# Sequence edits to a minibinder against a PolC-type DNA polymerase III

The target was the PolC-type DNA polymerase III of Corynebacterium, or possibly one domain of it.

Target sequence: MLLDALRYHLDGATSGVDPRLELQPATSVAGSGKRKVGKYVPSLSELLCDEYVCVDFETANRVGGASACQVALVKVRGCEVVDELCTFLRPPEEHIAFEFSHIHGIYRGDVEDAPSWFDIADAVVEFVGDAPVYAHNATFDASVWRGLDRYYFTGTFPERMYCTGRLSRRMLPELVDHRLPTVASYCAPGFVLNHHRADSDALACAHIVAHLQRDRSLHAMLAP

Starting binder sequence: GRPEPDFSRWQREVIEVDGRRYEVYWVLRKGNIFGYAEVPVDENALRVVEAILDDLVRRLRERVPEFFEGVEIEVAARLPDRGELIIAVRRQ

Predicted complex (target, then binder):
């Protein structure tokens, strides 16, 4: 098909989008940080930042990445939710096969008129600003976010991303497990979680972080 | 249908290829430049894309010369089946 040939005919690397022309994930020396913190685990000083964002993605299929079909961002300042951005996303046609509707309840029809990630990229960057971003499974959500940026050339990935799942394993090791429902139930017992809804899952992460910020008895579990 | 992108905060160039005008939008975001254009998907599309990329980079050197200082530049492009040309201009 002519479209595929165009994607692969740029310069001397004719096998696809030219690798010299692709966005590279991080070619600079990453932060030259001298301290070693666990992947996606903040230091105590970072955890105590007054402003943070929580994110959750739902994806149409196991490709992940560009198949994202919903995103929710929740901004917290002073332990209070101060802003939310939640929207369906229309995946590109090559990634719009729905395999996970039985889990999150989102079907192709729900996203037909939705914006793409490209359409909301500026709003996402403005929403996040310089804030650290948390997800309960940051490995998954980071992979999705980077996949979106790779597909759409949007450059939206946050400077700092952390995992409430891993954070809770360090700070609340006594819990039976560290899945989102368990940690949210402990940290915010009055919060009603509608798990696998991006807005509810992101809000649960916001409550978890706020609890960990407020409970000083837990702070010795993190590197300063 | 799908809502159109909002380019109100993007810069706009009008690039001419073979007598046809193309609106090319671009923005500097987190230290990289990203671009967008509508290019009909036909047998001329590759040539049009290459001409757009060359002209855009030339214009960017004038508009944001500091972006190009002391580095080599990578240009990446993707043209999905709906003719939405997506461009990235990255410092190496």
């Amino acid at each position: 098909m002519l479209l595929d040939a165009l994607r692969y005919h740029l310069d001397g690397a004719t096998s696809g989008v030219d690798p010299r022309l692709e966005l590279q994930p991080a070619t600079s020396v990453a932060g030259s940080g001298k301290r070693k913190v666990g992947k996606y685990v903040p230091s105590l000083s970072e955890l105590l930042c007054d402003e943070y964002v929580c994110v959750d993605f739902e994806t149409a299929n196991r490709v992940g990445g560009a198949s994202a079909c919903q995103v929710a961002l929740v901004k917290v300042r002073g332990c209070e939710v101060v802003d939310e951005l939640c929207t369906f996303l229309r995946p590109p046609e090559e990634h719009i096969a729905f395999e996970f509707s039985h889990i999150h309840g989102i079907y192709r029809g729900d996203v037909e008129d939705a914006p793409s990630w490209f359409d909301i990229a500026d709003a996402v960057v403005e929403f996040v600003g310089d804030a650290p971003v948390y997800a309960h499974n940051a490995t998954f959500d980071a992979s999705v976010w980077r996949g979106l940026d790779r597909y759409y050339f949007t450059g939206t990935f946050p400077e700092r991303m952390y995992c409430t799942g891993r954070l809770s394993r360090r700070m609340l090791p006594e819990l039976v497990d560290h899945r989102l429902p368990t940690v949210a139930s402990y940290c915010a017992p009055g919060f009603v979680l509608n798990h696998h809804r991006a807005d509810s899952d992101a809000l649960a992460c916001a409550h978890i972080v706020a609890h960990l910020q407020r409970d000083r008895s837990l702070h010795a579990m993190l590197a300063p | 249908g799908r809502p159109e992108p909002d380019f109100s905060r993007w810069q706009r160039e009008v690039i001419e290829v073979d007598g046809r005008r193309y609106e090319v939008y671009w923005v500097l975001r987190k230290g990289n430049i990203f671009g967008y254009a509508e290019v009909p998907v036909d047998e001329n599309a590759l040539r049009v894309v290459e001409a757009i990329l060359d002209d855009l980079v030339r214009r960017l050197r004038e508009r944001v010369p500091e972006f190009f200082e002391g580095v080599e530049i990578e240009v990446a492009a993707r043209l999905p089946d709906r003719g939405e040309l997506i461009i990235a201009v990255r410092r190496q």

All structures and effects on binding described here were computed, and none was measured.

(1) The first design changed glycine 1 to methionine, proline 5 to arginine and alanine 76 to leucine, and predicted affinity stayed level. In a shifted pose, Arg5 kept the proline's contact with target Phe118 and added a salt bridge to target Asp119, while Leu76 lay against target Phe153 as alanine had. Binder Arg2 also approached target Arg90, a meeting of like charges that may have offset any gain. The starting binder remained the parent sequence.

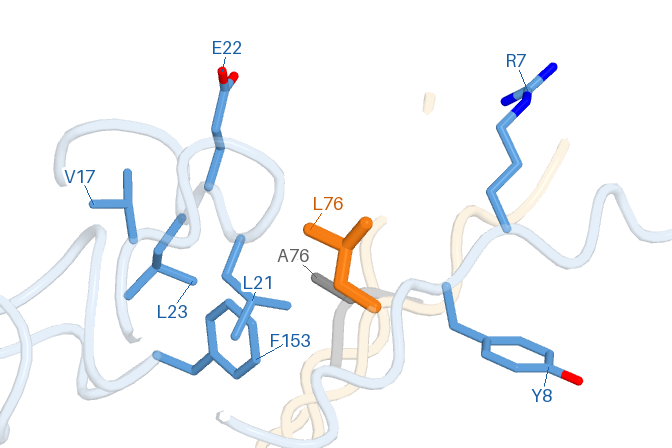
Alanine 76 to leucine, with the old side chain in gray, the new one in orange and target residues, including Arg7, Leu23 and Phe153, in blue. In every panel, a dashed line is a polar contact in that particular model; the text counts only contacts that most of the models share.

(2) Changing tyrosine 36 to methionine and glutamate 74 to alanine was expected to hurt binding, and both edits were dropped. Tyr36, on the third strand, had rested against target Phe118, whereas Glu74 had no stable partner. Loss of the aromatic pairing was a plausible cause, although the new complex could not be modelled reliably.

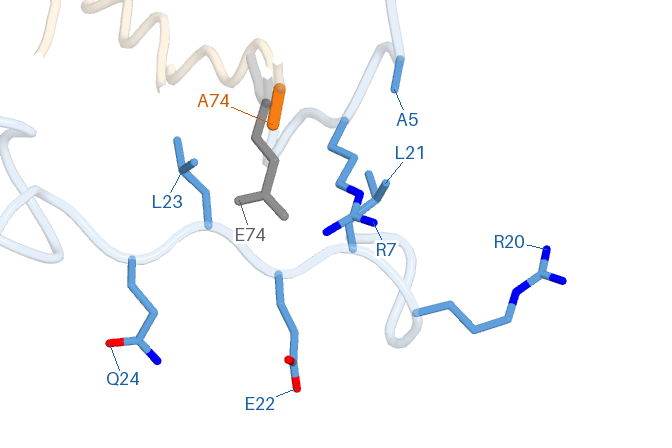
Glutamate 74 to alanine, with target Arg7, Arg20 and Glu22.

(3) With alanine 45 to glutamate, arginine 78 to alanine and alanine 88 to leucine, predicted affinity fell, and the parent sequence was kept. Arg78 had hydrogen-bonded to the backbone of target Tyr151 and lain against both that residue and Phe153, a role that a methyl group could hardly fill. Ala88 had also touched target Phe153, while Ala45 had no consistent contact. No dependable structure emerged to help separate the edits.

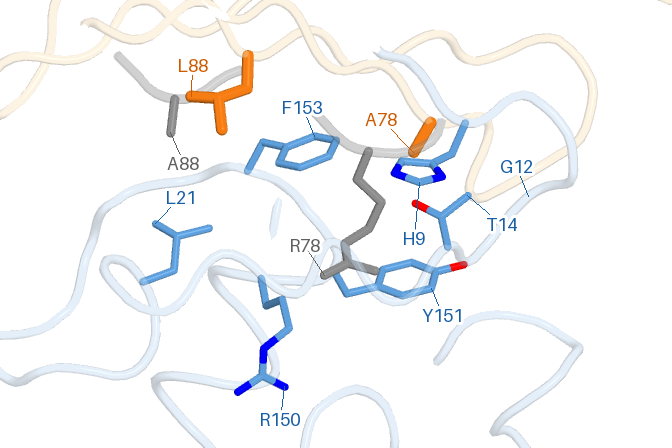
Arginine 78 to alanine and alanine 88 to leucine, with target Arg150, Tyr151 and Phe153.

(4) Editing phenylalanine 34 to tyrosine and glutamate 43 to valine left predicted binding about the same, so neither edit was retained. Either ring at position 34 covered target Phe153, Thr154 and Gly155, suggesting room for the added hydroxyl. Binder position 43, in a loop, made no lasting contact in either form.

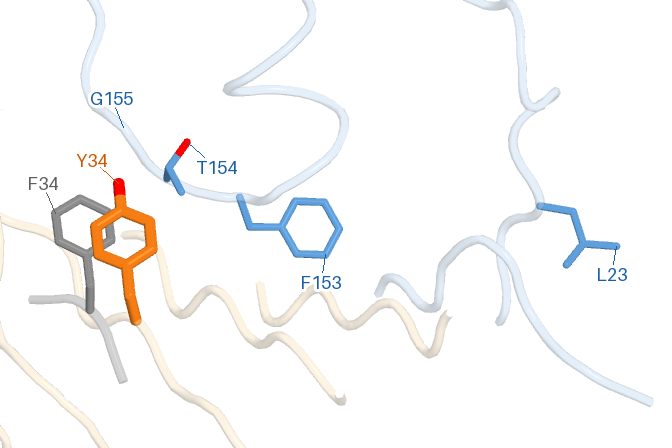
Phenylalanine 34 to tyrosine, with target Phe153, Thr154 and Gly155.

(5) A design combining alanine 45 to leucine, leucine 46 to tyrosine and alanine 76 to isoleucine was predicted to bind worse and was set aside. Leu46, in the binder's helix, had met target Leu6, and Ala76 had met target Phe153. Since the first design tolerated leucine at 76, size alone there seemed an unlikely cause. Isoleucine's branching or the bulkier helix residues may have interfered, but the binding geometry was uncertain.

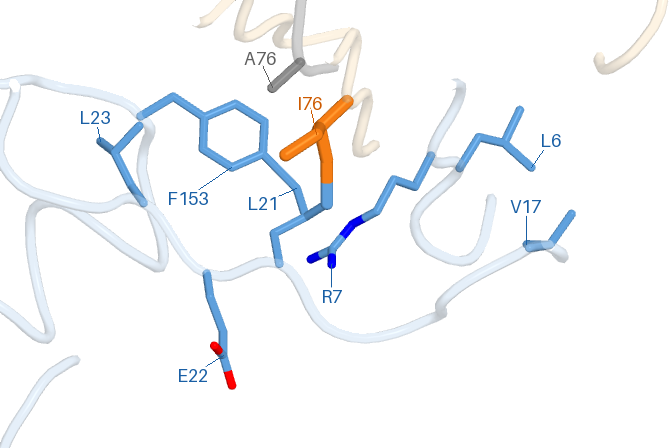
Alanine 76 to isoleucine, with target Leu6, Leu23 and Phe153.

(6) Predicted affinity fell after the edits arginine 2 to tyrosine and alanine 88 to tryptophan, which were discarded. Arg2 had only grazed the target around Asp113 and Ser116, while Ala88, on the fifth strand, had sat against target Phe153. An indole may have been too large for that space, though no trustworthy pose was available to show it.

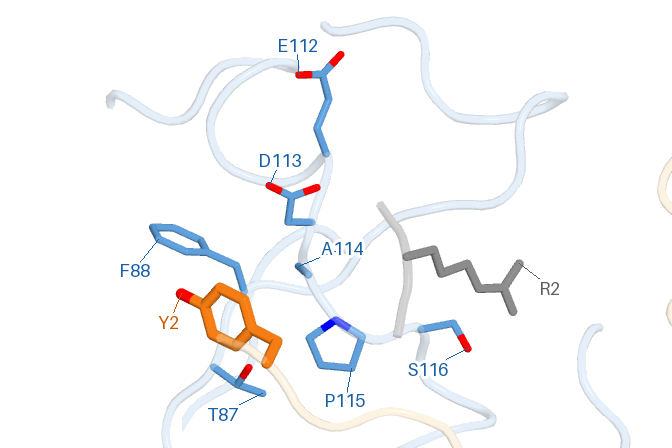
Arginine 2 to tyrosine, overlaid on the earlier design's pose, with target Asp113, Ala114, Pro115 and Ser116.

(7) Changing arginine 29 to valine and valine 75 to arginine was expected to hurt binding severely, and the parent sequence stood. Arg29 had formed a salt bridge with target Asp122, touched Val125 and hydrogen-bonded to the backbone of Thr154. Valine's short, uncharged side chain could supply neither polar interaction. That probably mattered, but the complex was poorly defined, and the new charge at binder position 75, previously without a steady partner, could have contributed.

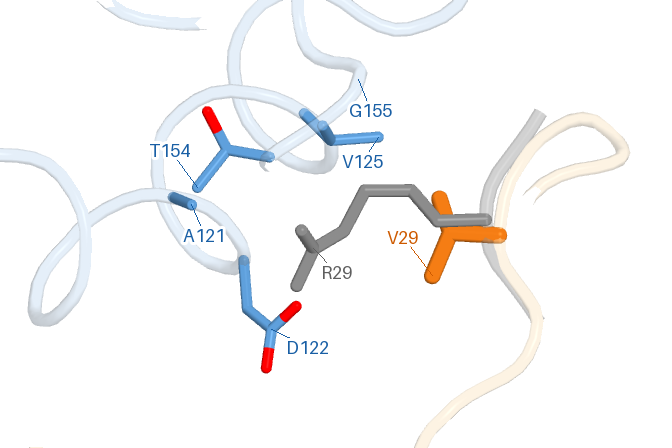
Arginine 29 to valine, overlaid on the earlier design's pose, with target Asp122, Val125 and Thr154.

(8) The edits aspartate 42 to arginine and isoleucine 86 to valine made little difference to predicted affinity and were not carried forward. Val86 preserved the contacts with target Tyr152 and Phe153 and also met Phe118, so this aromatic cluster appeared to accept a slightly smaller hydrophobic residue. Arg42 gave up only the aspartate's faint contact with target Leu2.

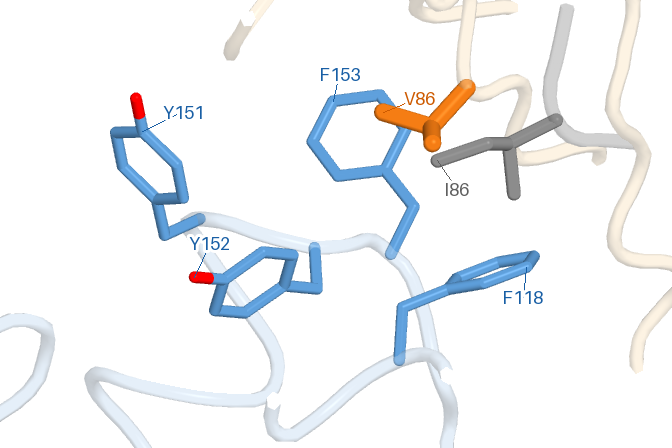
Isoleucine 86 to valine, with target Phe118, Tyr152 and Phe153.

(9) A design with valine 75 to methionine, aspartate 81 to glutamate and alanine 88 to methionine was predicted to bind about as well as the parent sequence, which was retained. Met75 formed a main-chain hydrogen bond with target Tyr8, Glu81 reached target Leu2, and Met88 maintained the contact with target Phe153. The added contacts brought no evident benefit, perhaps because binder Arg2 again lay near target Arg90.

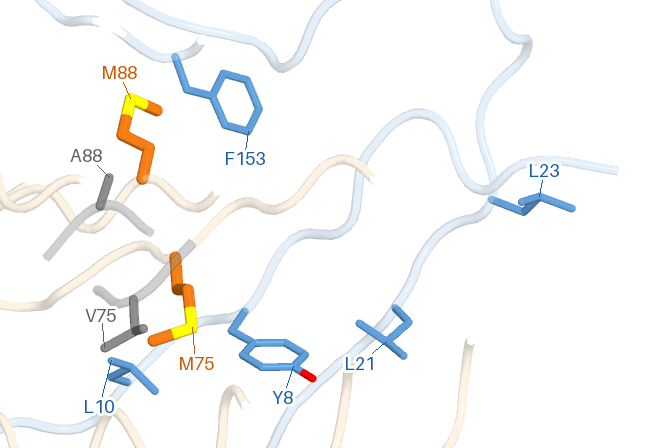
Valine 75 to methionine and alanine 88 to methionine, with target Tyr8, Leu23 and Phe153.

(10) With lysine 30 to tyrosine and isoleucine 86 to glycine, predicted affinity fell sharply, and the design was dropped. Lys30 had hydrogen-bonded to the backbone of target Phe157, and Ile86 had pressed against target Tyr152 and Phe153. Glycine probably emptied this hydrophobic site and may have loosened its strand. The binder could not be placed with any certainty, however, and either edit could have been costly.

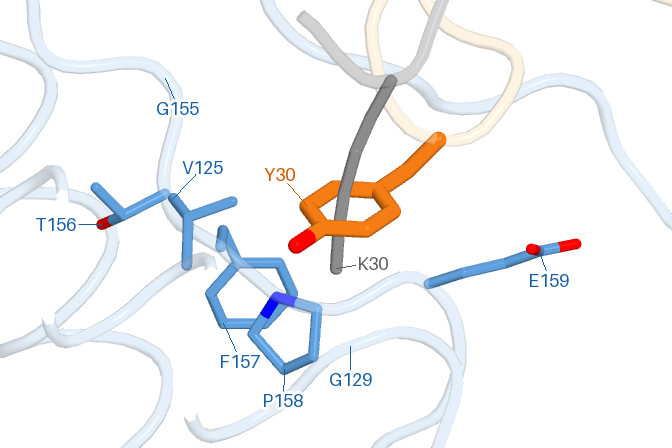
Lysine 30 to tyrosine, with target Thr156, Phe157 and Glu159.

(11) Together, glycine 1 to lysine, leucine 46 to asparagine and proline 80 to tyrosine were expected to hurt binding, and none was kept. Gly1 and Pro80 had scarcely reached the target, whereas Leu46 had made a nonpolar contact with target Leu6, for which asparagine seemed ill suited. As in the fifth design, replacing Leu46 coincided with an unreliable pose, although neither design isolated that edit.

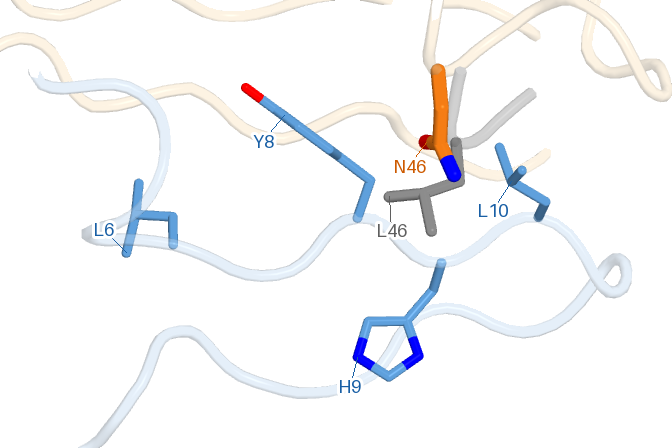
Leucine 46 to asparagine, with target Leu6, Tyr8 and Leu10.

(12) The design bearing arginine 2 to histidine, tryptophan 10 to arginine and valine 75 to phenylalanine was predicted to bind worse and was discarded. Trp10 had both leaned on target Phe118 and hydrogen-bonded to Asp122. Arginine could in principle pair with the aspartate but lacked the indole's broad nonpolar face. With no well-defined complex and two accompanying edits, this explanation remained tentative.

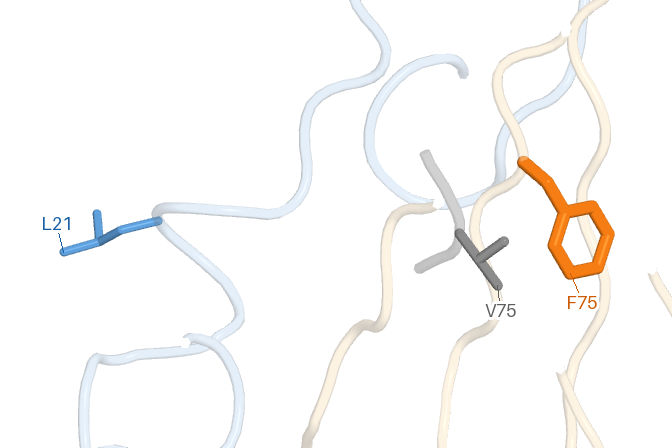
Valine 75 to phenylalanine, with target Leu21.

(13) After proline 3 to tyrosine, valine 27 to arginine and phenylalanine 34 to tyrosine, predicted affinity rose, and this design became the parent sequence. Tyr3 exchanged the proline's contact with target Pro115 for Leu85, Thr87 and Ile120. On the second strand, where Val27 had lacked a regular partner, Arg27 formed a salt bridge with target Asp122. Tyr34 kept the same neighbors and had appeared neutral in the fourth design, making the other two edits the likelier contributors.

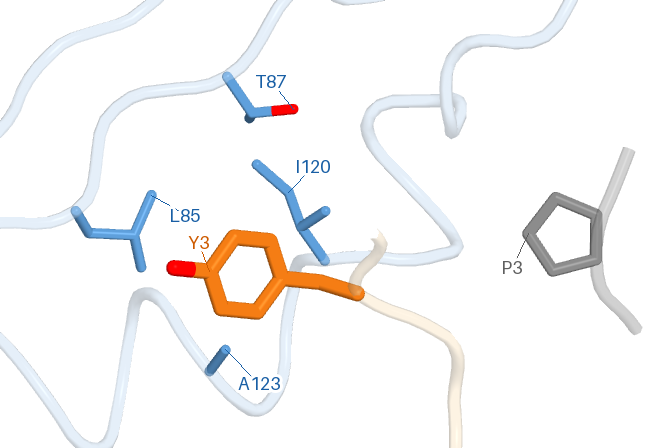
Proline 3 to tyrosine, with the old binder overlaid on the new pose beside target Leu85, Thr87 and Ile120.

(14) Changing proline 5 to arginine and alanine 76 to leucine was expected to help binding greatly, and both edits entered the parent sequence. Arg5 made a salt bridge with target Asp119, despite lying near target Arg90, and Leu76 reached target Arg7 as well as Phe153. Binder Tyr34 gained a hydrogen bond to the backbone of target Thr154, while Lys30 lost its bond to target Phe157. Both edits had appeared without benefit in the first design, so their value seemed to depend on the newly adopted residues or on the absence of binder Met1.

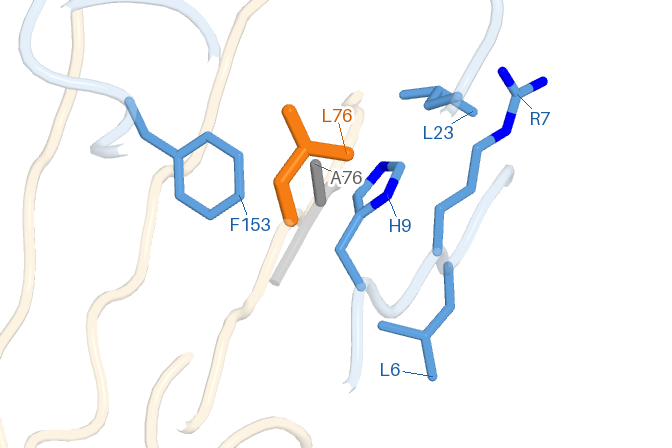
Alanine 76 to leucine, with target Arg7, Leu23 and Phe153.

(15) A design with aspartate 81 to glutamate, isoleucine 86 to phenylalanine and alanine 88 to leucine was predicted to bind better and became the parent sequence. Like their predecessors, Phe86 met target Phe118, Tyr152 and Phe153, and Leu88 met Phe153, but the larger side chains plausibly filled the site more completely. Glu81 only brushed target Glu93, loosening the aspartate's contact. As the pose shifted, binder Lys30 regained its backbone bond and paired with target Glu159, while Trp10 lost its bond to target Asp122. The acceptance of Leu88 suggested that the third design had suffered from its other edits, although the backgrounds differed.

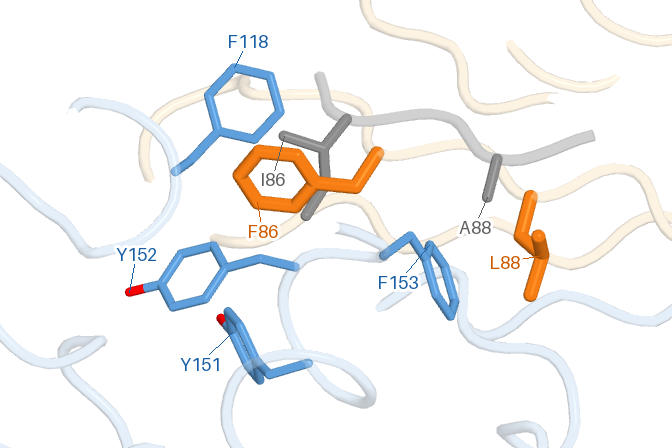
Isoleucine 86 to phenylalanine and alanine 88 to leucine, with target Phe118, Tyr152 and Phe153.

(16) Editing arginine 27 to glutamine and phenylalanine 86 to tyrosine left predicted affinity essentially unchanged, and the parent sequence was kept. Gln27 replaced the salt bridge to target Asp122 with a hydrogen bond, and Tyr86 met the same aromatic residues as phenylalanine. In the shifted pose, binder Trp10 recovered its bond to that aspartate, which may have compensated for the lost charge.

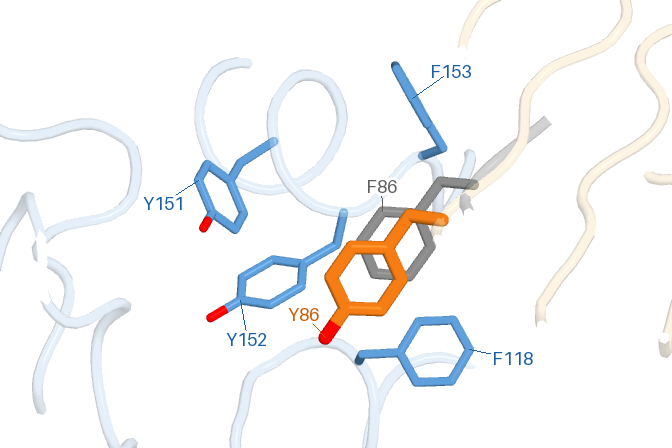
Phenylalanine 86 to tyrosine, with target Phe118, Tyr152 and Phe153.

The fifteenth design was the best overall, with a confidently modelled interface and far better predicted binding than the starting binder.

Final binder sequence: GRYERDFSRWQREVIEVDGRRYEVYWRLRKGNIYGYAEVPVDENALRVVEAILDDLVRRLRERVPEFFEGVEIEVLARLPERGELFILVRRQ

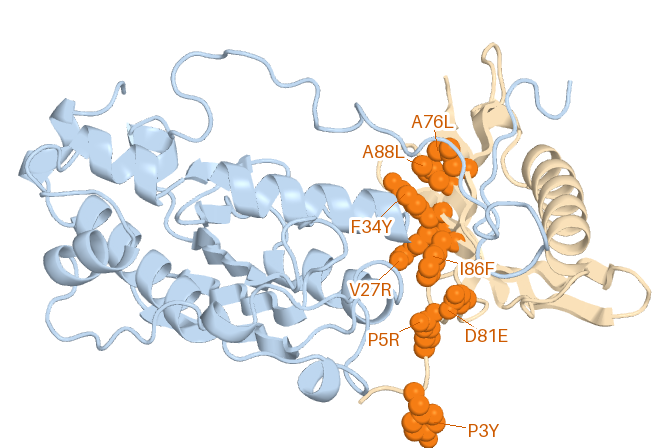
The whole final complex, with the target in pale blue, the binder in pale orange and side chains that differ from the start as orange spheres.

Taken together, the predictions favored a binder that covered target Phe118, Tyr152 and Phe153 with nonpolar side chains. Binder Phe7, Trp10 and Tyr36 gathered around target Phe118, binder Tyr34, Leu76 and Leu88 surrounded target Phe153, and either phenylalanine or tyrosine at position 86 spanned both.

Around this core, the predictions favored long, basic side chains facing acidic residues or exposed backbone. Binder Arg5 paired with target Asp119, Arg9 with Glu126, Arg27 and Arg29 with Asp122, and Lys30 with Glu159, while Arg78 held the backbone of target Tyr151. Glutamine appeared acceptable at position 27.

The predictions disfavored designs that shortened binder Arg29 or Arg78, removed the rings at 10 or 36, replaced Leu46, or placed glycine at 86 or tryptophan at 88. Each of these edits came with others, so the individual cautions remained inferences.